The binder, a nanobody, covers a surface of the ribonuclease P protein component from Chloroflexota that comprises two arginine-bearing helical patches, neighbouring loops and both ends of the chain. All structures here are predicted, and each outcome is computed from the modelled interface rather than measured.

Target sequence: MIAVRSSVRRRYRLRSKDRFQQVRRQGRSYKHRLVILVTLPNDLPYSRFGFTASRRIGNAVKRNRARRLMREAVRLRLGDIKPGWDAVFIARKPIVDATFHEVRAACEALLTQADLLQHPDPNAISPRSP

Starting nanobody: QVQLQESGGGLVQPGGSLRLSCAASGSGFTIWYIGWYRQDPGKGRELVALITAGGSTGYAGSVKGRFTISRDNAKNTVYLEMSSLKPEDTAVYYCNALATDRGGDDYEFWGQGTQVTVSS

Folding the sequences together gives this model.
């Protein structure tokens, strides 16, 4: 048995600028007051996530906070998100005044609308309490 | 600590079938994914199948339609059923779990691996 500390962000991140743009151009869009989600199928055994905040939402501090909140919202639900998808989360201007609770609820609502979110099976091998 | 124990590897002829098992135990972590990686000699590990805590599954294109990942929650065990095996499926297969501890840090846990050899 071997345990290795993992950089979860690296494996499940959309890192290619070209793929990021392809998802935004060709993906299906789902909108919430705080966040837009765009999804496109991939051919991988896992999903990848991208987070963006344009200069229109605010200064660098506000953009970094927005990306961090969306990223944390997704991380908390990794086990509930269906594999095989590339998903881009785009901050909208009202996010700058939102709490983490509100951002988390927005991301969860969008993932549900996209049919990407699944509740934990109560009989799962290592079940999480939602 | 999460502990993973694989079994079920062996030698099989092309076209044959094997079922790998990964028994999971431990506490103190929330497990998000359990999956099977394989590794050719001299190469990196490739994720071939994954099952999420919610029960969704994903497959690499090279194994779709031939491999099936499933779980038996009563036994805390994940299975990889491999059919229509080919010589290129020869590899060491590793069970892997992605989990988060109470402090919010992410960990991967690995089994010790089980050899699958597909040879005429």
């Amino acid at each position: 048995m071997i345990a290795v500390r993992s950089s979860v962000r690296r494996r499940y991140r959309l890192r290619s600028k070209d793929r990021f743009q392809q998802v935004r151009r060709q993906g299906r869009s789902y909108k919430h007051r705080l966040v837009i989600l765009v999804t496109l199928p991939n051919d991988l055994p896992y999903s990848r996530f991208g987070f963006t905040a344009s200069r229109r939402i605010g200064n660098a501090v506000k953009r970094n906070r927005a990306r961090r909140l969306m990223r944390e919202a997704v991380r908390l639900r990794l086990g509930d998100i269906k594999p095989g998808w590339d998903a881009v989360f785009i901050a909208r201007k009202p996010i700058v005044d939102a709490t983490f609770h509100e951002v988390r609820a927005a991301c969860e609502a969008l993932l549900t609308q996209a049919d990407l979110l699944q509740h934990p099976d109560p009989n799962a091998i290592s079940p999480r309490s939602p | 600590q999460v502990q993973l124990q694989e079994s079920g590897g062996g030698l099989v002829q092309p076209g044959g079938s094997l079922r790998l098992s990964c028994a999971a135990s431990g506490s103190g972590f929330t497990i998000w994914y359990i999956g099977w990686y394989r590794q050719d000699p001299g190469k990196g590990r490739e994720l071939v199948a994954l099952i999420t805590a919610g029960g969704s599954t994903g497959y690499a294109g090279s194994v779709k339609g031939r491999f099936t990942i499933s779980r038996d929650n009563a036994k805390n065990t994940v299975y990889l059923e491999m059919s229509s095996l080919k010589p290129e499926d020869t590899a060491v297969y590793y069970c892997n779990a992605l989990a988060t501890d109470r402090g919010g840090d992410d960990y991967e846990f690995w089994g010790q691996g089980t050899q699958v050899t597909v040879s005429s």

Numbering runs sequentially along each chain, without an antibody scheme. At the start, CDR1 lies against target Y12 and L78, CDR2 pairs with the backbone of target G79, and CDR3 follows the target's N-terminal segment. Each design is made from, and compared with, the best so far, called the incumbent.

## Design 1

W32L, S56V and G104D together give a large predicted loss. In the incumbent, binder W32 rests on target residues L76 to G79 and R128, binder S56 hydrogen-bonds to target Q118, and the backbone of binder G104 bonds to target R75. The variant cannot be placed reliably. Losing a broad ring, a hydroxyl or glycine's flexibility could each contribute.

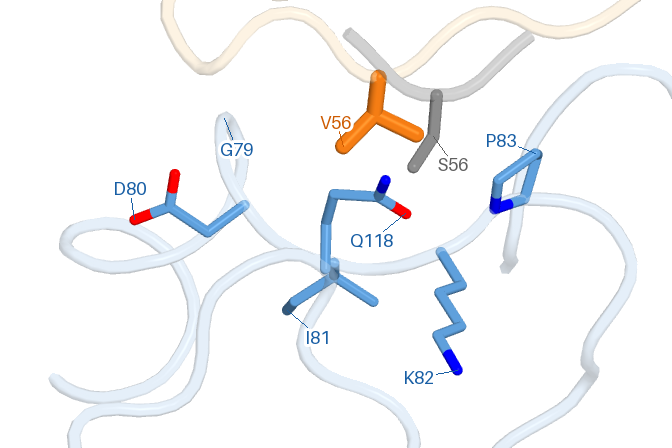
S56V is shown with the old side chain gray, the new one orange, and target residues, including K82, P83 and Q118, blue. Throughout, dashed lines are the polar contacts of just the one model drawn; the description keeps to bonds found in a majority of the models.

## Design 2

A predicted loss follows A53R and D106K. Binder A53 sits against target G79, while binder D106 forms a salt bridge with target R75. The new pose is uncertain, but arginine may crowd the first site, and lysine would bring like charges together at the second.

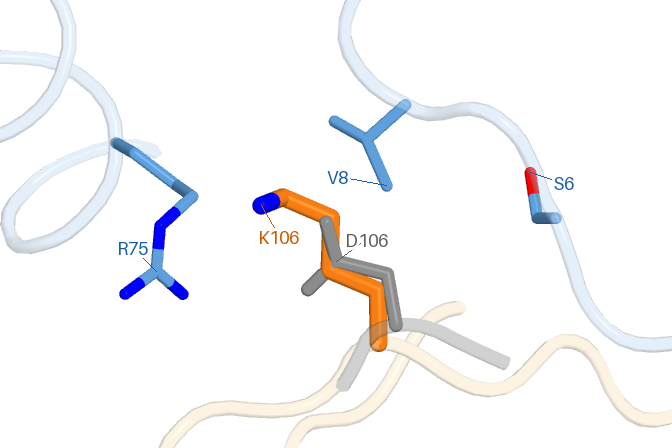
D106K is laid onto the earlier design's pose, beside target S6, V8 and R75.

## Design 3

With D106P and Y107G, the predicted loss is large. Besides its salt bridge, binder D106 shares a backbone hydrogen bond with target S6, and binder Y107 lies against target R5. Proline removes the charge and backbone NH, and glycine removes the ring. Either might loosen CDR3, though no dependable pose shows this.

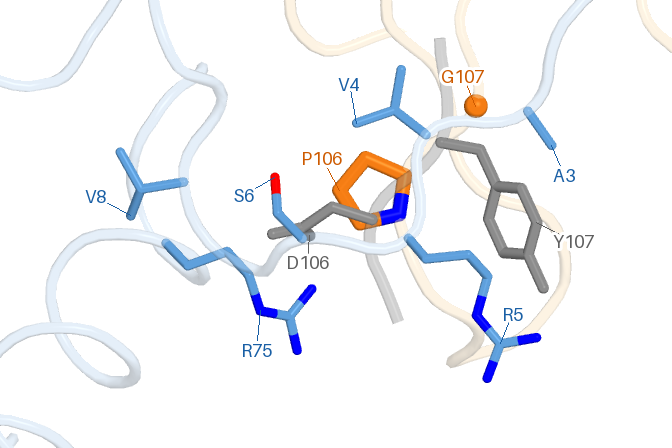
D106P and Y107G appear with target R5, S6 and R75.

## Design 4

The CDR1 edits T30W, W32D and Y33V bring a large predicted loss. Binder T30 only grazes target R128, but binder W32 and Y33 both cover target L78, and the tyrosine also reaches target Y12. The variant's placement is unresolved. Removing both rings, with a charge introduced beside the leucine, plausibly weakens this patch.

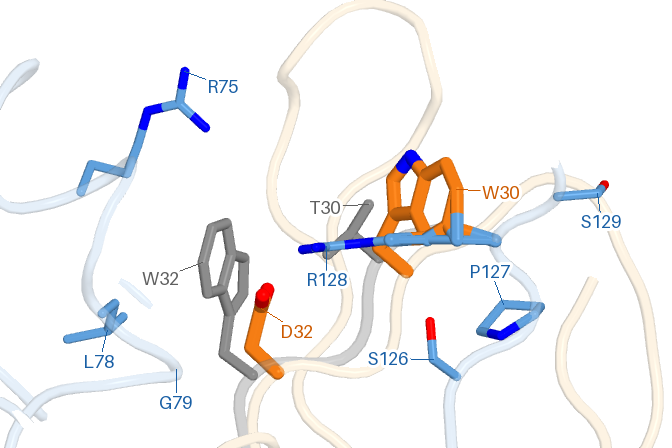
W32D and T30W are drawn near target L78, G79, P127 and R128.

## Design 5

Combining G54V, L98I and Y107H also produces a large predicted loss. Binder G54 bonds to target G79 through their backbones, binder L98 contacts target V8 and Y12, and binder Y107 meets target R5. A β-branched valine may strain the CDR2 turn, but with three edits and no trustworthy pose the cause stays open.

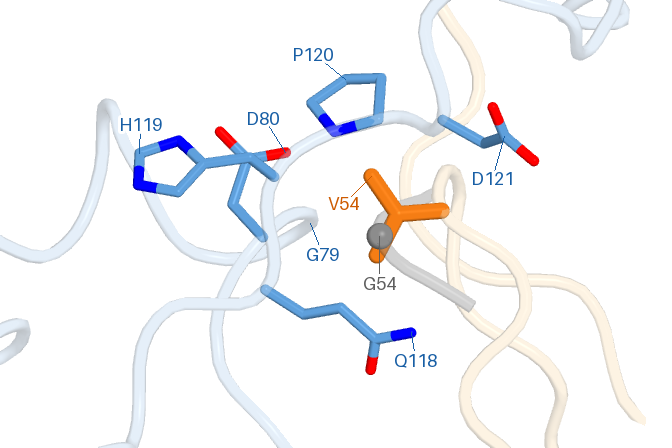
G54V is shown with target G79, D80 and Q118.

## Design 6

I31T, Y33G and S56H lead to a large predicted loss. In the incumbent, binder I31 touches target S126, binder Y33 hydrogen-bonds to the backbone of target L78, and binder S56 fits against target K82 and P83. The new contacts cannot be read with confidence, although glycine has no side chain to replace the tyrosine's bond.

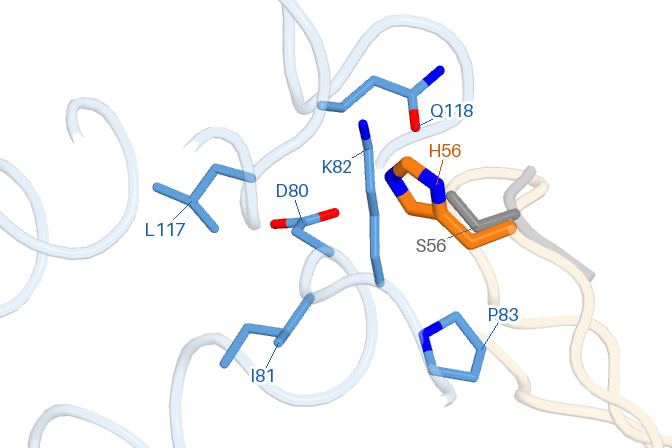
S56H appears beside target K82, P83 and Q118.

## Design 7

For I34M with F109L, the result is a large predicted loss, and the starting design remains the incumbent. There, binder I34 contacts target I125 and binder F109 contacts target A3. Both replacements stay hydrophobic, and without a reliable pose the size of the loss is unexplained.

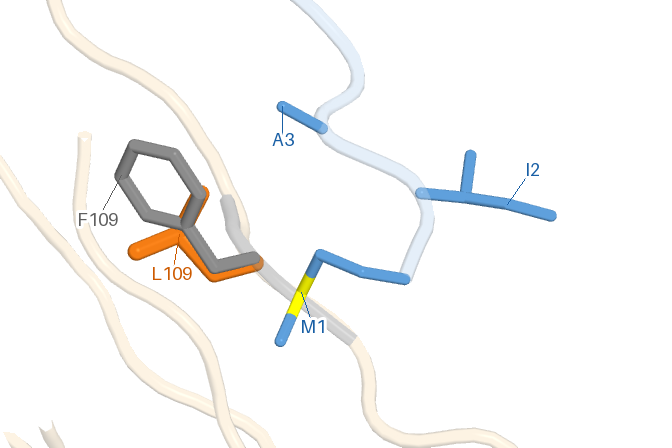
F109L is drawn with target M1, I2 and A3.

## Design 8

G54A alone yields a predicted gain and is carried forward. Binder A54 keeps the backbone hydrogen bond to target G79 and adds packing against target Q118, suggesting that its methyl fills a small gap. The gain comes although binder I34 leaves target I125, binder R71 loses its salt bridge to target D121, and binder D106 loses its backbone bond to target S6.

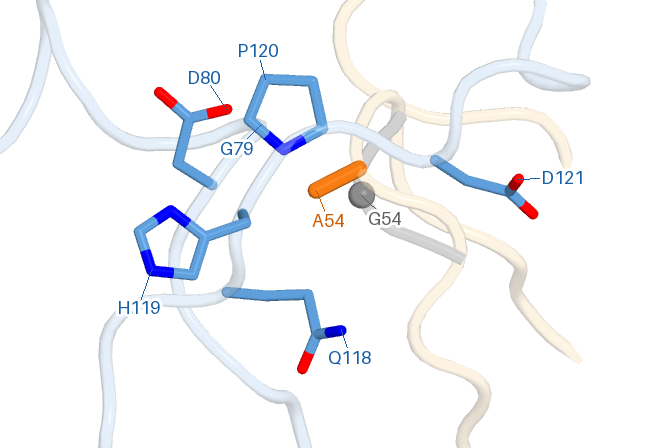
G54A is shown near target G79, D80 and Q118.

## Design 9

L98D and D105R give a predicted gain, and both enter the incumbent. Binder L98 simply rested on target Y12, whereas aspartate keeps that contact and adds a hydrogen bond. Binder D105 scarcely met target R5, and arginine now places a like charge near it. Binder W32 also loses contact with target R75. The new hydrogen bond is the likelier benefit, but neither edit is tested alone.

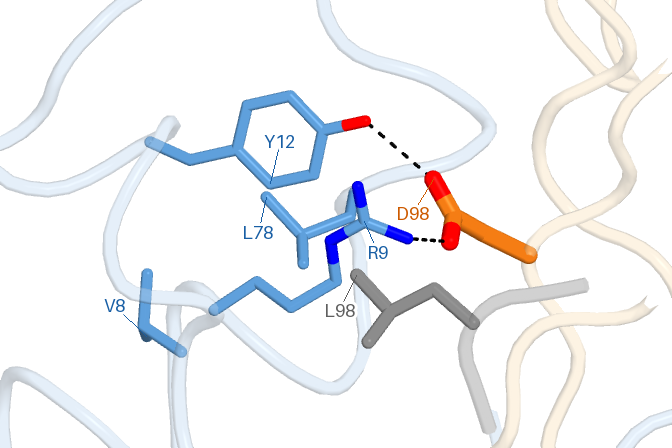
L98D appears with target V8, R9, Y12 and L78.

## Design 10

T30V, S56F and D98E leave the prediction essentially unchanged and are not kept. Binder V30 touches target R128 as threonine did. Binder F56 extends serine's packing on target K82 and P83 to D80, I81 and Q118, and binder E98 adds a salt bridge to target R11 while still bonding to Y12. However, binder Y33 loses its bond to the backbone of target L78, which may offset the added contacts.

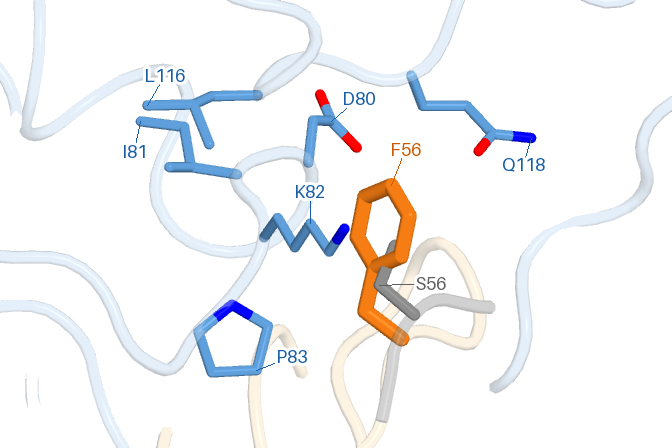
S56F is drawn among target D80, I81, K82, P83 and Q118.

## Design 11

A99G with F109L is predicted to be about neutral, so the incumbent stands. Binder position 99 has no stable target contact in either form, and binder L109 gives up phenylalanine's contact with target M1. Elsewhere, binder W32 regains target R75 while binder T52 stops packing against target G79, changes that may balance.

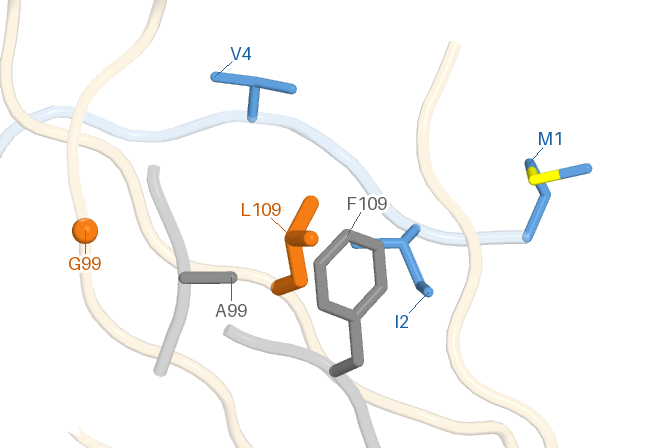
F109L and A99G are shown with target M1, I2 and V4.

## Design 12

A large predicted loss accompanies A54T and T100N. Binder T54 touches target D80 and Q118 but lacks alanine's backbone bond to target G79, and binder T52 and S56 also lose some packing. Binder position 100 only brushes target R75 before and after. Taken with design 5, this suggests that β-branching suits position 54 poorly, though neither design isolates it.

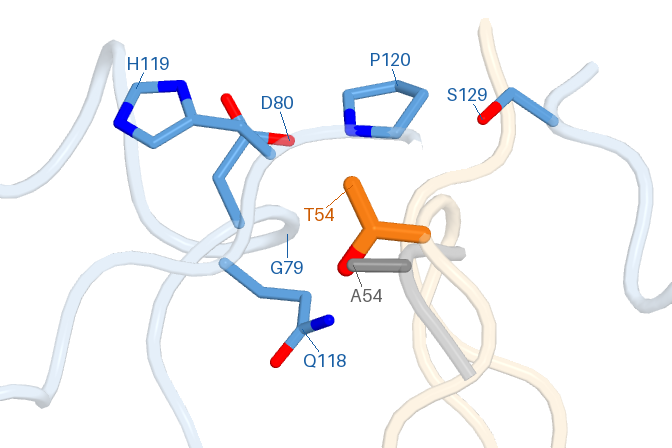
A54T appears beside target G79, D80 and Q118.

## Design 13

On its own, F109L causes a large predicted loss. Binder F109 lay against target M1, whereas leucine barely reaches target I2. Packing on target G79 passes from binder T52 to binder Y33. Design 11 also gave up the target M1 contact without a net penalty, so these contacts do not explain the difference.

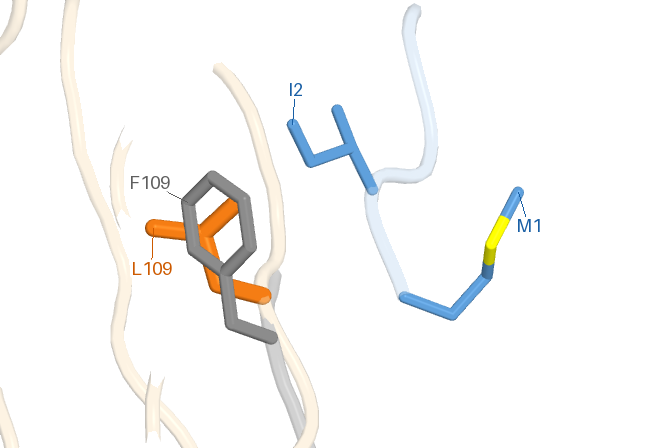
F109L is drawn next to target M1 and I2.

## Design 14

R105T and D106L result in a large predicted loss. Binder T105 replaces the like-charge approach to target R5 with packing, but binder L106 trades the salt bridge to target R75 for contact with target V8. Binder W32 also leaves target L78. As in designs 2 and 3, removing the acid may be costly, although other edits always accompany its removal.

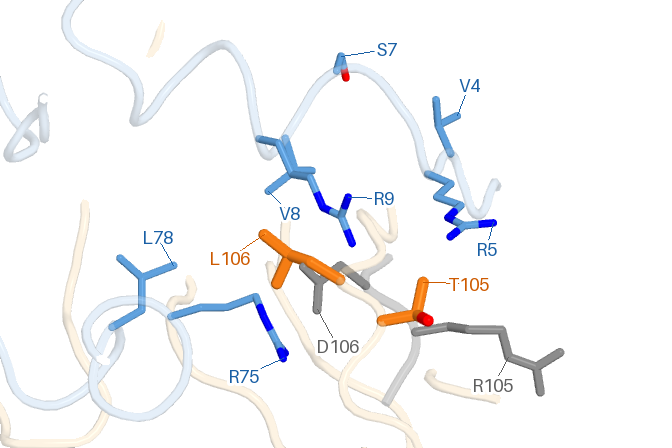
D106L and R105T are shown with target R5, V8 and R75.

## Design 15

Together, Y33N, I34V and F109L produce a predicted gain, and all are kept. Binder N33 gives up tyrosine's packing but retains the bond to the backbone of target L78 and adds one to target Y12. Binder position 34 still has no persistent target contact, and position 109 loses target M1.

Elsewhere, binder N96 gains a hydrogen bond to target R11, and binder T100 and D106 engage target R128, while binder T52 releases target G79. The wider polar network may explain the gain, but no single edit can be credited.

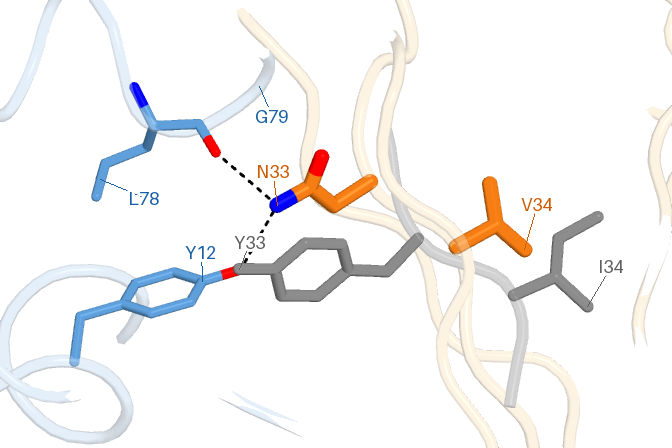
Y33N and I34V appear with target Y12, L78 and G79.

## Final design

Design 15 is the best overall, with a confidently modelled interface and a large predicted gain over the start. It carries Y33N, I34V, G54A, L98D, D105R and F109L.

Final sequence: QVQLQESGGGLVQPGGSLRLSCAASGSGFTIWNVGWYRQDPGKGRELVALITAAGSTGYAGSVKGRFTISRDNAKNTVYLEMSSLKPEDTAVYYCNADATDRGGRDYELWGQGTQVTVSS

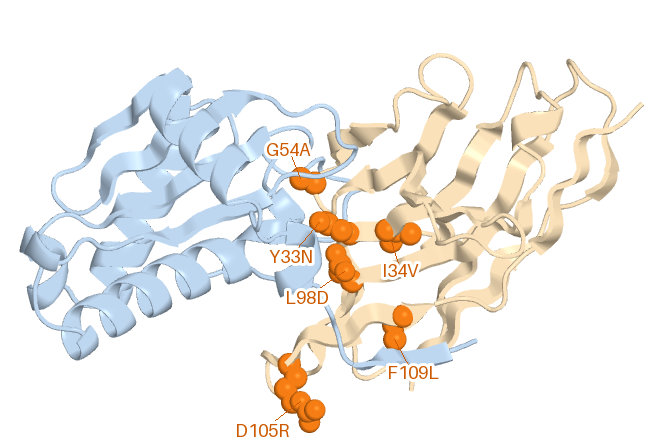
The whole final complex is shown with the target pale blue, the binder pale orange, and side chains that differ from the start as orange spheres.

## What the target wants

The predictions favor a compact CDR2 whose backbone at binder positions 53 and 54 bonds to target G79. Alanine at 54 is the only edit shown to help alone. In CDR1, they favor keeping binder W32 over target L78 and G79, with a side chain at binder position 33 that can hydrogen-bond to the target L78 backbone and need not be aromatic. In CDR3, they favor acids: binder D98 facing target R11 and Y12, and binder D106 facing target R75 and R128. Serine appears sufficient at binder position 56.

On evidence from combined edits, the binder changes to avoid are β-branching at 54, shrinking W32, removing hydrogen-bonding capacity at 33, and replacing the acid at 106. Leucine at binder position 109 depends on context, appearing in the best design yet giving a large predicted loss alone.